# Editing an antibody against a host attachment protein

The surface this antibody covers spans a stretch of β-strand and one face of a helix, where charged side chains sit among aromatic ones. It belongs to a host attachment protein from Pseudomonadota, possibly a single domain of it. All structures and effects on binding described here come from computer prediction, not from laboratory measurement.

Target sequence: MYHGKPIWVLAANAGFAKLWTAASPSADLEEFKVFENPEARLHERDLTSDLPGRAFDSAGEGRHAMEQQVSPKKEIAIRFAQEIARYLIKNRDAMEKLYVAAGPEFLGLLRQSLNGNWDDDRLVEFSKDYTGLDGRALRSRLPDYL

Starting antibody Fv: VH: EVQLQESGPSLVKPSQTLSLTCSVTGDSISIGLWSWIRKFPGNKLEYMGYIIAGGYATYHPSLKSRISITRDTSKNQYYLQLNSVTTEDTATYYCASGPGSVWGAGTTVTVSS VL: DIVLTQSPATLSVTPGDSVSLSCRASQSVFSQLHWYQQKSHESPRLLIKYASTSVSGIPSRFSGSGSGTDFTLSINSVETEDFGMYFCQQDFDNPITFGGGTKLEIK

The predicted pose of the binder on its target:
């Protein structure tokens, strides 16, 4: 019988993240926590190019006005990565090991937010956005022995 | 649809152990997070703790010395055990999925001599 | 522990009024704040998740806003079935905590 702490697995992108646990290194994954980033959805649904004044500026003024609207998107992703990282750090003692899967850009933001708080032996990274996978599919992307 | 139902005694004497069962239908308790929450007289809510995969439980620090949350996945049930109760433990006890996505009907437990 | 302070403690209104309920966290919970309604003799039910995300089956007159430490639940045109207790909850940090509640009652 395995007597260690659960293994944690995070799959994340800039708008959505899920946490799973495995009861033992050979066990299946069980989902237990979801993160949603409502600011990412509002930004994507905010059709700022349709605003009369800004649309006119975009058509005739080049990229200056558009850059102001796009810059908040990066800040929103950074804040979401910080949110996830702080949750993981505060719960570090509840996990035996942490697997993190995210696309390259968001993984970099997570890594920056986790910096200095993890032993390399306890953190394994995958440069893939697995947020669309169910637990069985995600488990198949991970080592047989976690 | 997920449904939760609490069962157990409505009256417990001081110093005894309070034991409650949550029966779950419409979802498997081997997936997700399953909670116990109580509401005191005066409408104060306290999140007592939860259980996740592998039977790992997390408890409110004030209860940690006397609380236990366990599960039986074959019965699709999870349990609350609260030791050494006092009259201050008189409350309505709820089980809930996740942090509070779906709640049971609640069971009122009075601690009295 | 993250303390959630709800105000006002009691809010007396006439059906048709629009109201706002406040929840303030003692430290940032980002968007991990949720709103519940509990009517007399009923279990709590989830109204709004992640500060502002609507929940299936909840009337559109309920909406949420805020992030960080300051959050608002808004009810546009209160109906008679809306009277009861309202609680905020954070699940960003353990222990998970609730606010003290706001009682919405008929004037």
């Amino acid at each position: 019988m395995y007597h260690g702490k659960p293994i944690w697995v995070l799959a994340a992108n800039a708008g959505f993240a899920k946490l799973w646990t495995a009861a033992s290194p050979s066990a299946d994954l069980e989902e237990f926590k979801v993160f949603e980033n409502p600011e990412a959805r509002l930004h994507e649904r905010d059709l700022t190019s349709d605003l009369p004044g800004r649309a006119f500026d975009s058509a005739g003024e080049g990229r200056h006005a558009m850059e102001q609207q796009v810059s908040p998107k990066k800040e929103i992703a950074i804040r979401f990565a910080q949110e996830i990282a702080r949750y993981l750090i505060k719960n570090r003692d509840a996990m035996e090991k942490l697997y993190v899967a995210a696309g390259p850009e968001f993984l970099g933001l997570l890594r920056q937010s986790l910096n200095g708080n993890w032993d390399d032996d306890r953190l394994v990274e995958f440069s893939k956005d697995y947020t669309g996978l169910d637990g069985r599919a995600l488990r198949s992307r991970l080592p047989d022995y976690l | 649809e997920v449904q939760l139902q609490e069962s157990g005694p409505s009256l417990v004497k001081p110093s005894q152990t309070l034991s409650l069962t949550c029966s779950v239908t419409g979802d498997s308790i081997s997936i997700g997070l399953w909670s116990w929450i109580r509401k005191f007289p005066g409408n104060k809510l306290e999140y007592m703790g939860y259980i996740i995969a592998g039977g790992y439980a997390t408890y409110h620090p004030s209860l940690k010395s006397r609380i236990s949350i366990t599960r039986d996945t074959s019965k699709n049930q999870y349990y609350l055990q609260l030791n050494s109760v006092t009259t201050e433990d008189t409350a309505t006890y709820y089980c809930a999925s996740g942090p509070g996505s779906v709640w049971g009907a609640g069971t009122t437990v009075t601690v009295s001599s | 522990d993250i303390v959630l302070t709800q105000s006002p403690a009691t809010l007396s209104v006439t059906p048709g009024d629009s109201v706002s309920l406040s929840c303030r966290a003692s430290q940032s919970v980002f968007s991990q704040l949720h709103w519940y309604q509990q009517k007399s003799h009923e279990s709590p039910r989830l109204l709004i998740k992640y500060a502002s995300t609507s929940v299936s089956g909840i009337p559109s007159r309920f909406s949420g806003s805020g992030s960080g430490t300051d959050f608002t639940l808004s009810i546009n045109s209160v109906e008679t079935e809306d009277f009861g207790m309202y609680f905020c909850q954070q699940d960003f940090d353990n222990p998970i905590t609730f606010g003290g509640g706001t009682k919405l009652e008929i004037k």

The prefixes H: and L: mark the antibody's heavy and light chains, each numbered sequentially, and residues without a prefix belong to the target. At the start, the heavy chain lies against Pro6 and strand residues Glu30 to Phe32. The light chain reaches from Lys33 across to helix residues Glu83, Arg86 and Lys90. Each design is built on the best so far, called the working design, and compared with it.

## H:p.Leu33Met and L:p.Thr53Trp

With these edits, the antibody is predicted to bind more loosely. H:Leu33 in CDR-H1 only grazes Phe32, while L:Thr53 in CDR-L2 hydrogen-bonds to Arg41. The variant has no reliable pose. Tryptophan may be too bulky to replace a small polar side chain here, but the methionine could also contribute. Both edits are dropped.

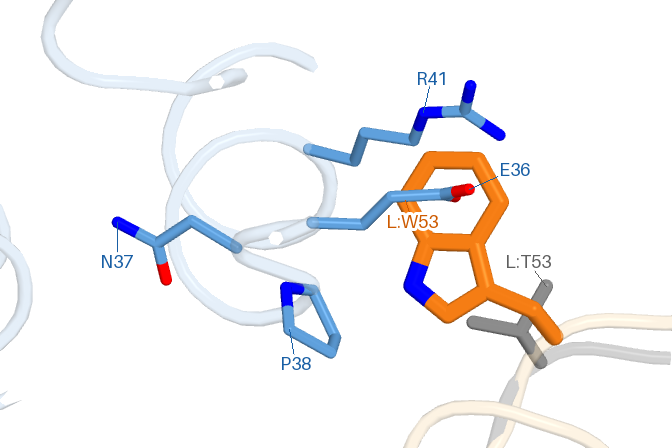
L:p.Thr53Trp near Glu36, Pro38 and Arg41, with the old side chain gray, the new one orange and the target's residues blue. Here and below, any dashes link polar atoms that lie close in one sampled model; only those that persist from model to model count as bonds in the text.

## L:p.Phe92Leu

Between the working design and this variant, the better predicted binder is the variant. In CDR-L3, phenylalanine rests against Glu83 and Arg86, whereas leucine keeps only Arg86. Nearby, L:Gln27 and the backbone of L:Ser28 gain hydrogen bonds to Arg86, and L:Phe30 reaches Gln82, although L:Asp93 loses its packing against Lys90. A smaller hydrophobic side chain may let CDR-L1 settle against the helix. The edit is carried forward.

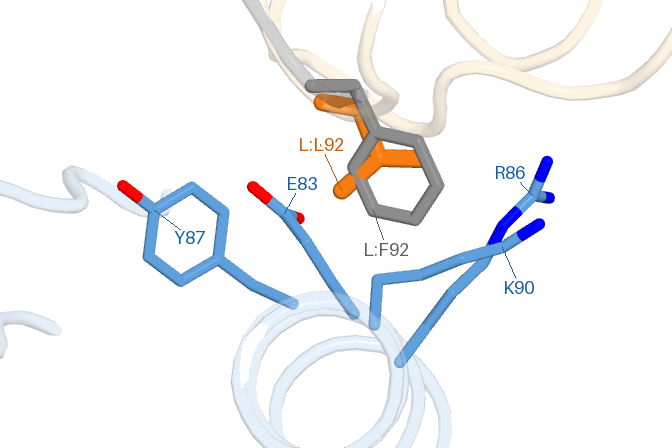
L:p.Phe92Leu beside Glu83, Arg86, Tyr87 and Lys90.

## H:p.Tyr56His and L:p.Phe30Tyr

The computed verdict on this pair is strongly destabilizing for binding. H:Tyr56 in CDR-H2 lies on Pro6, and L:Phe30 in CDR-L1 lies on Gln82 and Glu83. No dependable pose remains. Histidine offers proline a smaller, more polar ring, and tyrosine adds a hydroxyl that may not fit against the helix. Either could be responsible, and neither is kept.

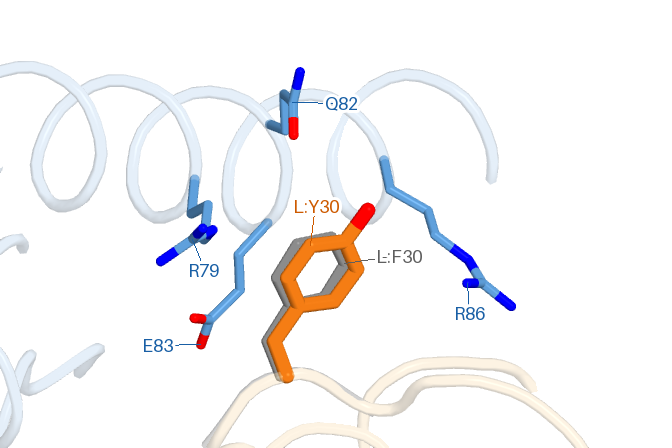
L:p.Phe30Tyr, laid onto the earlier design's pose, near Arg79, Gln82, Glu83 and Arg86.

## L:p.Ser52Asn and L:p.Asp93Glu

The complex bearing these edits is expected to be much looser. L:Ser52 just brushes Pro38, while L:Asp93 forms salt bridges with Arg86 and Lys90. The variant cannot be placed with confidence. Glutamate preserves the charge but extends it by one carbon, which may spoil the fit between the two basic residues. The asparagine's share is unknown, and the working design stays.

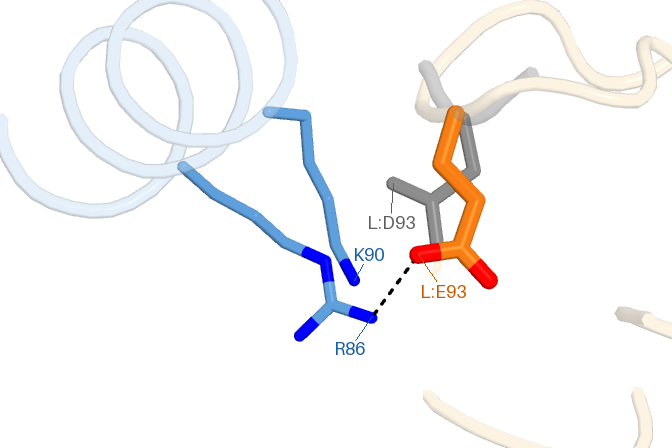
L:p.Asp93Glu beside Arg86 and Lys90.

## H:p.Tyr56Glu and L:p.Leu92Glu

Carrying these two glutamates, the antibody is predicted to bind far more loosely. They replace side chains that pack against Pro6 and Arg86, and the pose becomes uncertain. An acid beside arginine looks attractive, but leucine probably supplies nonpolar contact that glutamate cannot, and proline offers no charge to pair with. Both edits are discarded.

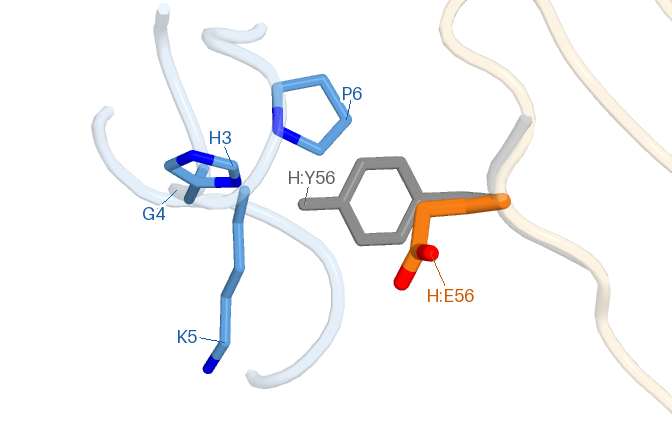
H:p.Tyr56Glu, laid onto the earlier design's pose, near His3, Gly4, Lys5 and Pro6.

## H:p.Ser30Asp and H:p.Ile31Val

Of the working design and this variant, the predictions favor the working design by a wide margin. Both original CDR-H1 residues make only glancing contact with Glu30, and the variant has no trustworthy pose. Aspartate may be repelled by this acidic part of the strand, though the shortening of isoleucine to valine cannot be excluded as a cause. Neither edit is retained.

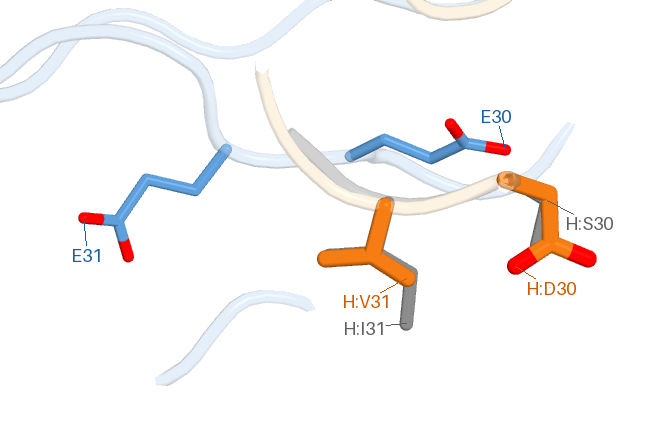
H:p.Ser30Asp and H:p.Ile31Val near Glu30 and Glu31.

## H:p.Thr58Ile and L:p.Gln32Ser

This change is computed to be strongly stabilizing for binding. L:Gln32 in CDR-L1 hydrogen-bonds to Lys33 and Glu83 and packs against Phe35 and Glu83. Serine engages just Glu83, through both backbone and side chain. In CDR-H2, H:Thr58 has no steady contact, while isoleucine lightly touches Asn91 and Ala94.

Elsewhere, H:Ala53 gains packing on Thr21, L:Leu92 on Tyr87 and L:Asp93 on Lys90, while L:Thr53 loses its bond to Arg41. The shorter serine may let the helix approach more closely, but the credit belongs to the pair. Both edits enter the working design.

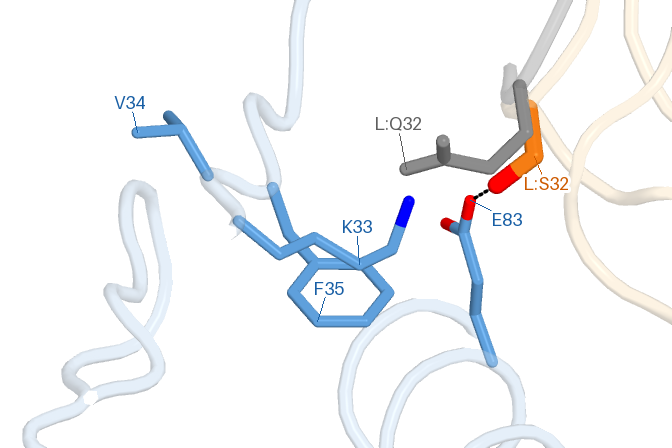
L:p.Gln32Ser among Lys33, Val34, Phe35 and Glu83.

## L:p.Ser52Pro and L:p.Asp93Glu

With these edits, the modelled complex is likely looser than the working design's. Proline packs against Pro38, which serine only skims, but L:Tyr50 loses contact with Phe35. L:Glu93 packs against both Arg86 and Lys90, yet keeps only the salt bridge to Arg86. This fits the idea that aspartate's length suits the site, although proline could also distort CDR-L2. The pair is set aside.

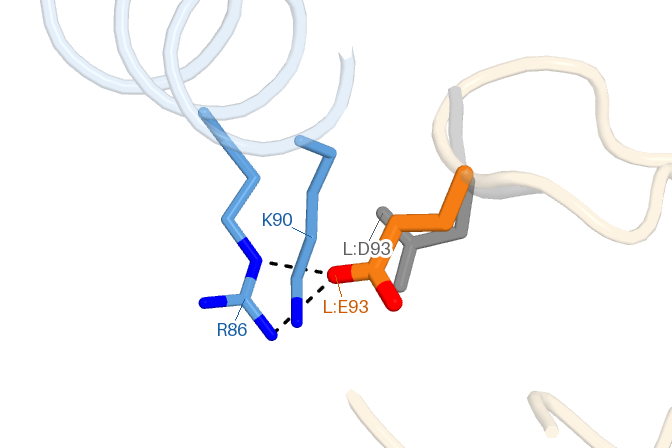
L:p.Asp93Glu with Arg86 and Lys90.

## H:p.Ser30Tyr and L:p.Asp91Phe

These edits are predicted to leave the antibody binding much more loosely. H:Tyr30 packs against Glu30, which serine hardly reaches. In CDR-L3, however, L:Asp91 gives up its salt bridge to Lys33 for a ring that only grazes Lys33 and Tyr87. Leaving that lysine without its acidic partner is the likelier cause. The working design is unchanged.

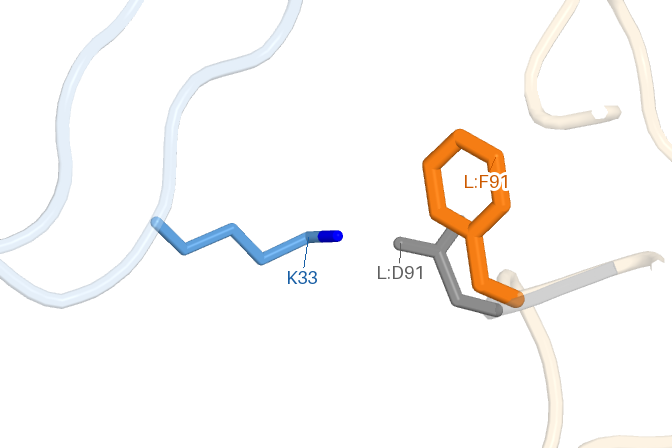
L:p.Asp91Phe beside Lys33.

## H:p.Pro99Leu

Between this variant and the working design, neither is clearly the better predicted binder. Neither proline nor leucine at this CDR-H3 position makes steady contact with the target. L:Thr53 regains its bond to Arg41 while H:Ala53 loses Thr21, changes that may offset each other. The edit is not adopted here.

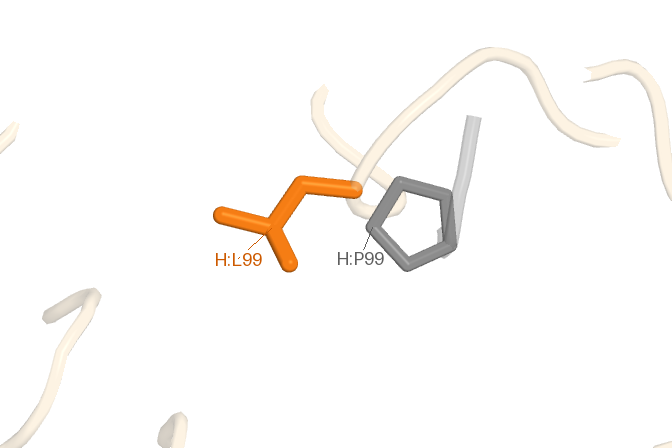
H:p.Pro99Leu, with no target residue close enough to be drawn.

## H:p.Ala53Val and L:p.Phe30Gly

The predicted effect of this pair is destabilizing for binding. Valine in CDR-H2 adds Pro6 and Ala23 to alanine's contacts with Thr21 and Glu30, and other heavy-chain residues gain contacts with Glu30 and Phe32. Glycine, though, removes the ring lying across Arg79, Gln82 and Glu83, leaving only a faint touch on Glu83. L:Ser32 also loses its bonds to Glu83, and L:Lys49 its salt bridge to Glu36. The light chain's losses appear to outweigh the heavy chain's gains, and both edits are dropped.

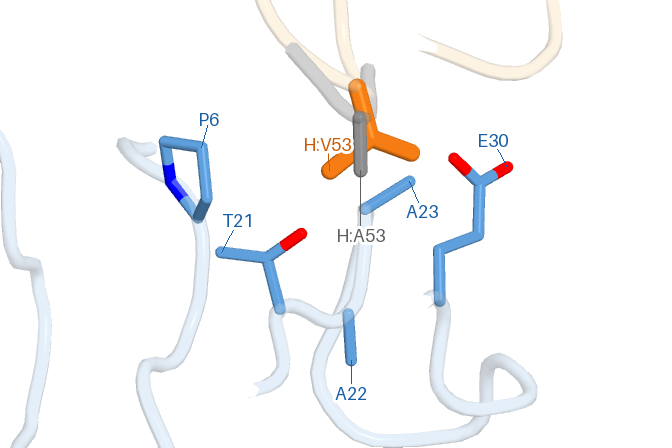
H:p.Ala53Val among Pro6, Thr21, Ala22, Ala23 and Glu30.

## H:p.Trp34Leu and H:p.Pro99Leu

The complex with both leucines is predicted to be tighter. Neither position contacts the target steadily before or after, and L:Gln27 loses its bond to Arg86, so the contacts do not explain the gain. Since H:p.Pro99Leu alone is about neutral, H:p.Trp34Leu probably matters, by itself or in combination, perhaps by altering how CDR-H1 is supported. Both edits are carried forward.

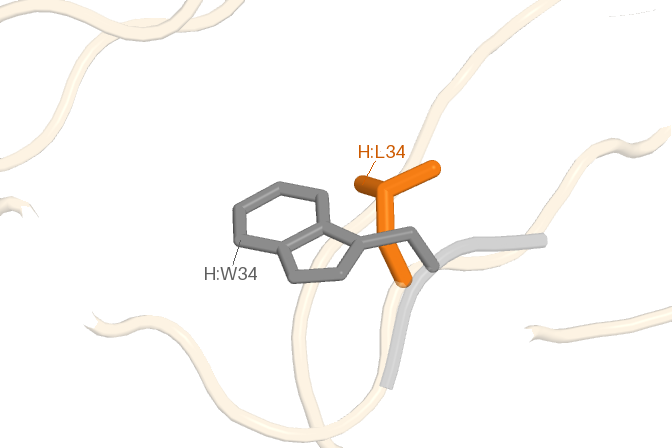
H:p.Trp34Leu, with no target residue near enough to be shown.

## L:p.Ser32Arg

With arginine here, the antibody is expected to bind far more loosely. Serine's hydrogen bonds to Glu83 give way to an unresolved pose. Arginine could in principle pair with that glutamate, but it is probably too long for the space between strand and helix, and it brings positive charge near Lys33. Serine stays.

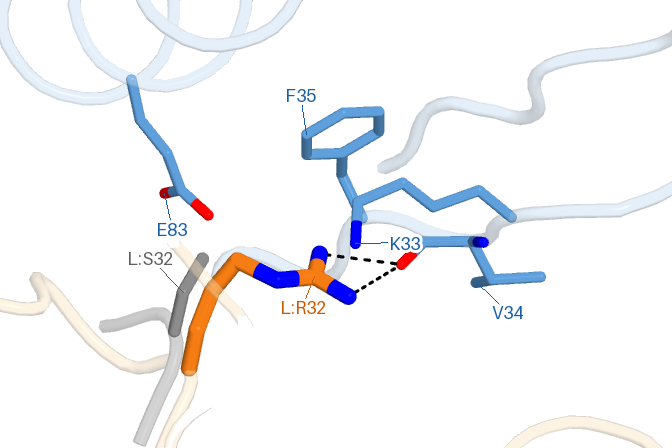
L:p.Ser32Arg among Lys33, Val34, Phe35 and Glu83.

## L:p.Phe30Arg

Of this variant and the working design, the latter is much the better predicted binder. Phenylalanine covers Arg79, Gln82 and Glu83, while arginine yields no convincing pose. Its charge may be repelled by Arg79 and Arg86. Tyrosine and glycine also appear in poorer designs, suggesting that a plain nonpolar ring suits this spot. Phenylalanine is retained.

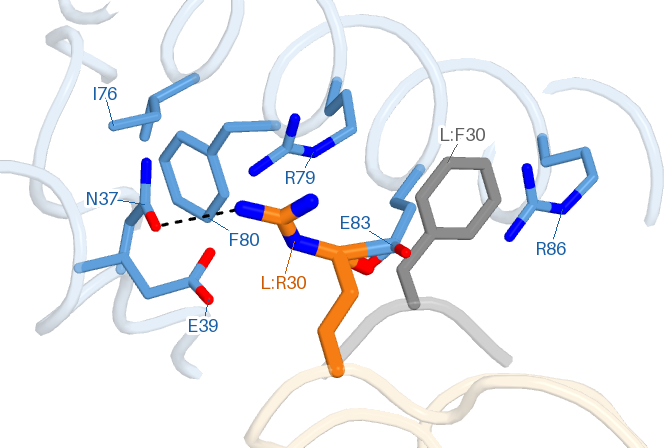
L:p.Phe30Arg near Arg79, Phe80, Glu83 and Arg86.

## H:p.Ser30Tyr

On its own, this edit is computed to be about neutral for binding. Neither serine nor tyrosine holds a steady contact in this background. That tolerance points to L:p.Asp91Phe as the source of the earlier pair's loss, although the working design has changed since. The edit is not kept.

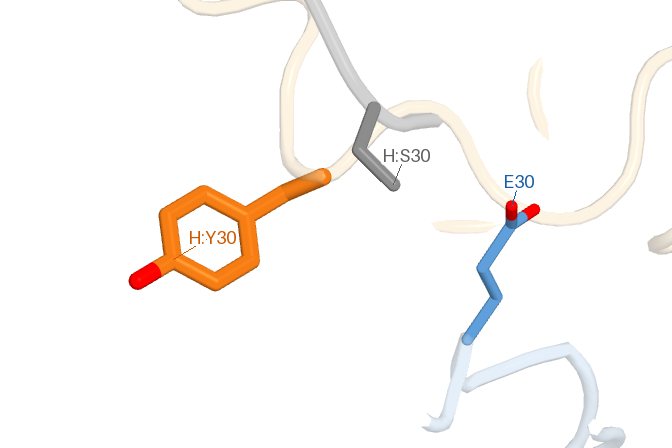
H:p.Ser30Tyr near Glu30.

## The best design and what the target favors

The best design carries H:p.Trp34Leu, H:p.Thr58Ile, H:p.Pro99Leu, L:p.Gln32Ser and L:p.Phe92Leu. It is predicted to bind far better than the starting antibody, with a confidently modelled interface.

Final antibody Fv: VH: EVQLQESGPSLVKPSQTLSLTCSVTGDSISIGLLSWIRKFPGNKLEYMGYIIAGGYAIYHPSLKSRISITRDTSKNQYYLQLNSVTTEDTATYYCASGLGSVWGAGTTVTVSS VL: DIVLTQSPATLSVTPGDSVSLSCRASQSVFSSLHWYQQKSHESPRLLIKYASTSVSGIPSRFSGSGSGTDFTLSINSVETEDFGMYFCQQDLDNPITFGGGTKLEIK

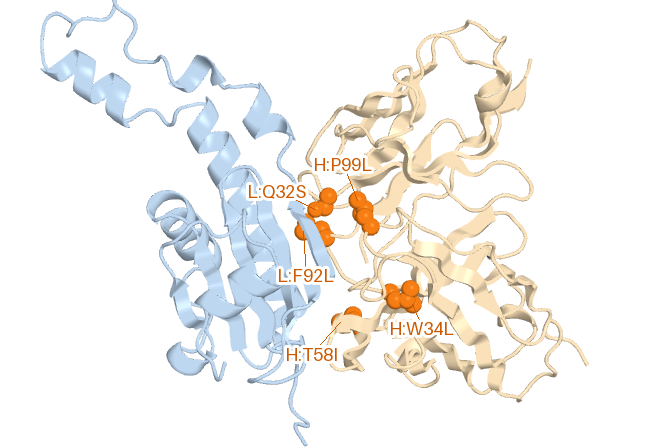
The whole final complex, with the target pale blue, the antibody pale orange and side chains that differ from the start as orange spheres.

Along the helix, the predictions favor a nonpolar ring at L:Phe30 over Arg79, Gln82 and Glu83, a small hydrogen-bonding side chain at L:Ser32 facing Glu83, and a medium-sized hydrophobic one at L:Leu92 against Arg86 and Tyr87. They also favor short acids at L:Asp91, paired with Lys33, and L:Asp93, paired with Arg86 and Lys90.

Along the strands, the model places L:Tyr50 over Val34 to Glu36 and pairs L:Lys49 with Glu36 and H:Arg71 with Glu30. H:Leu33 and H:Ile52 cover Phe32, and the ring of H:Tyr56 rests on Pro6. These contacts look worth preserving, though none is tested alone.

The predictions disfavor arginine in place of L:Phe30 or L:Ser32. Less certainly, because the edits come in pairs, they disfavor removing L:Asp91, lengthening L:Asp93, replacing H:Tyr56 or adding an acid near Glu30. On this target, side-chain size and fit appear to matter as much as matching charges.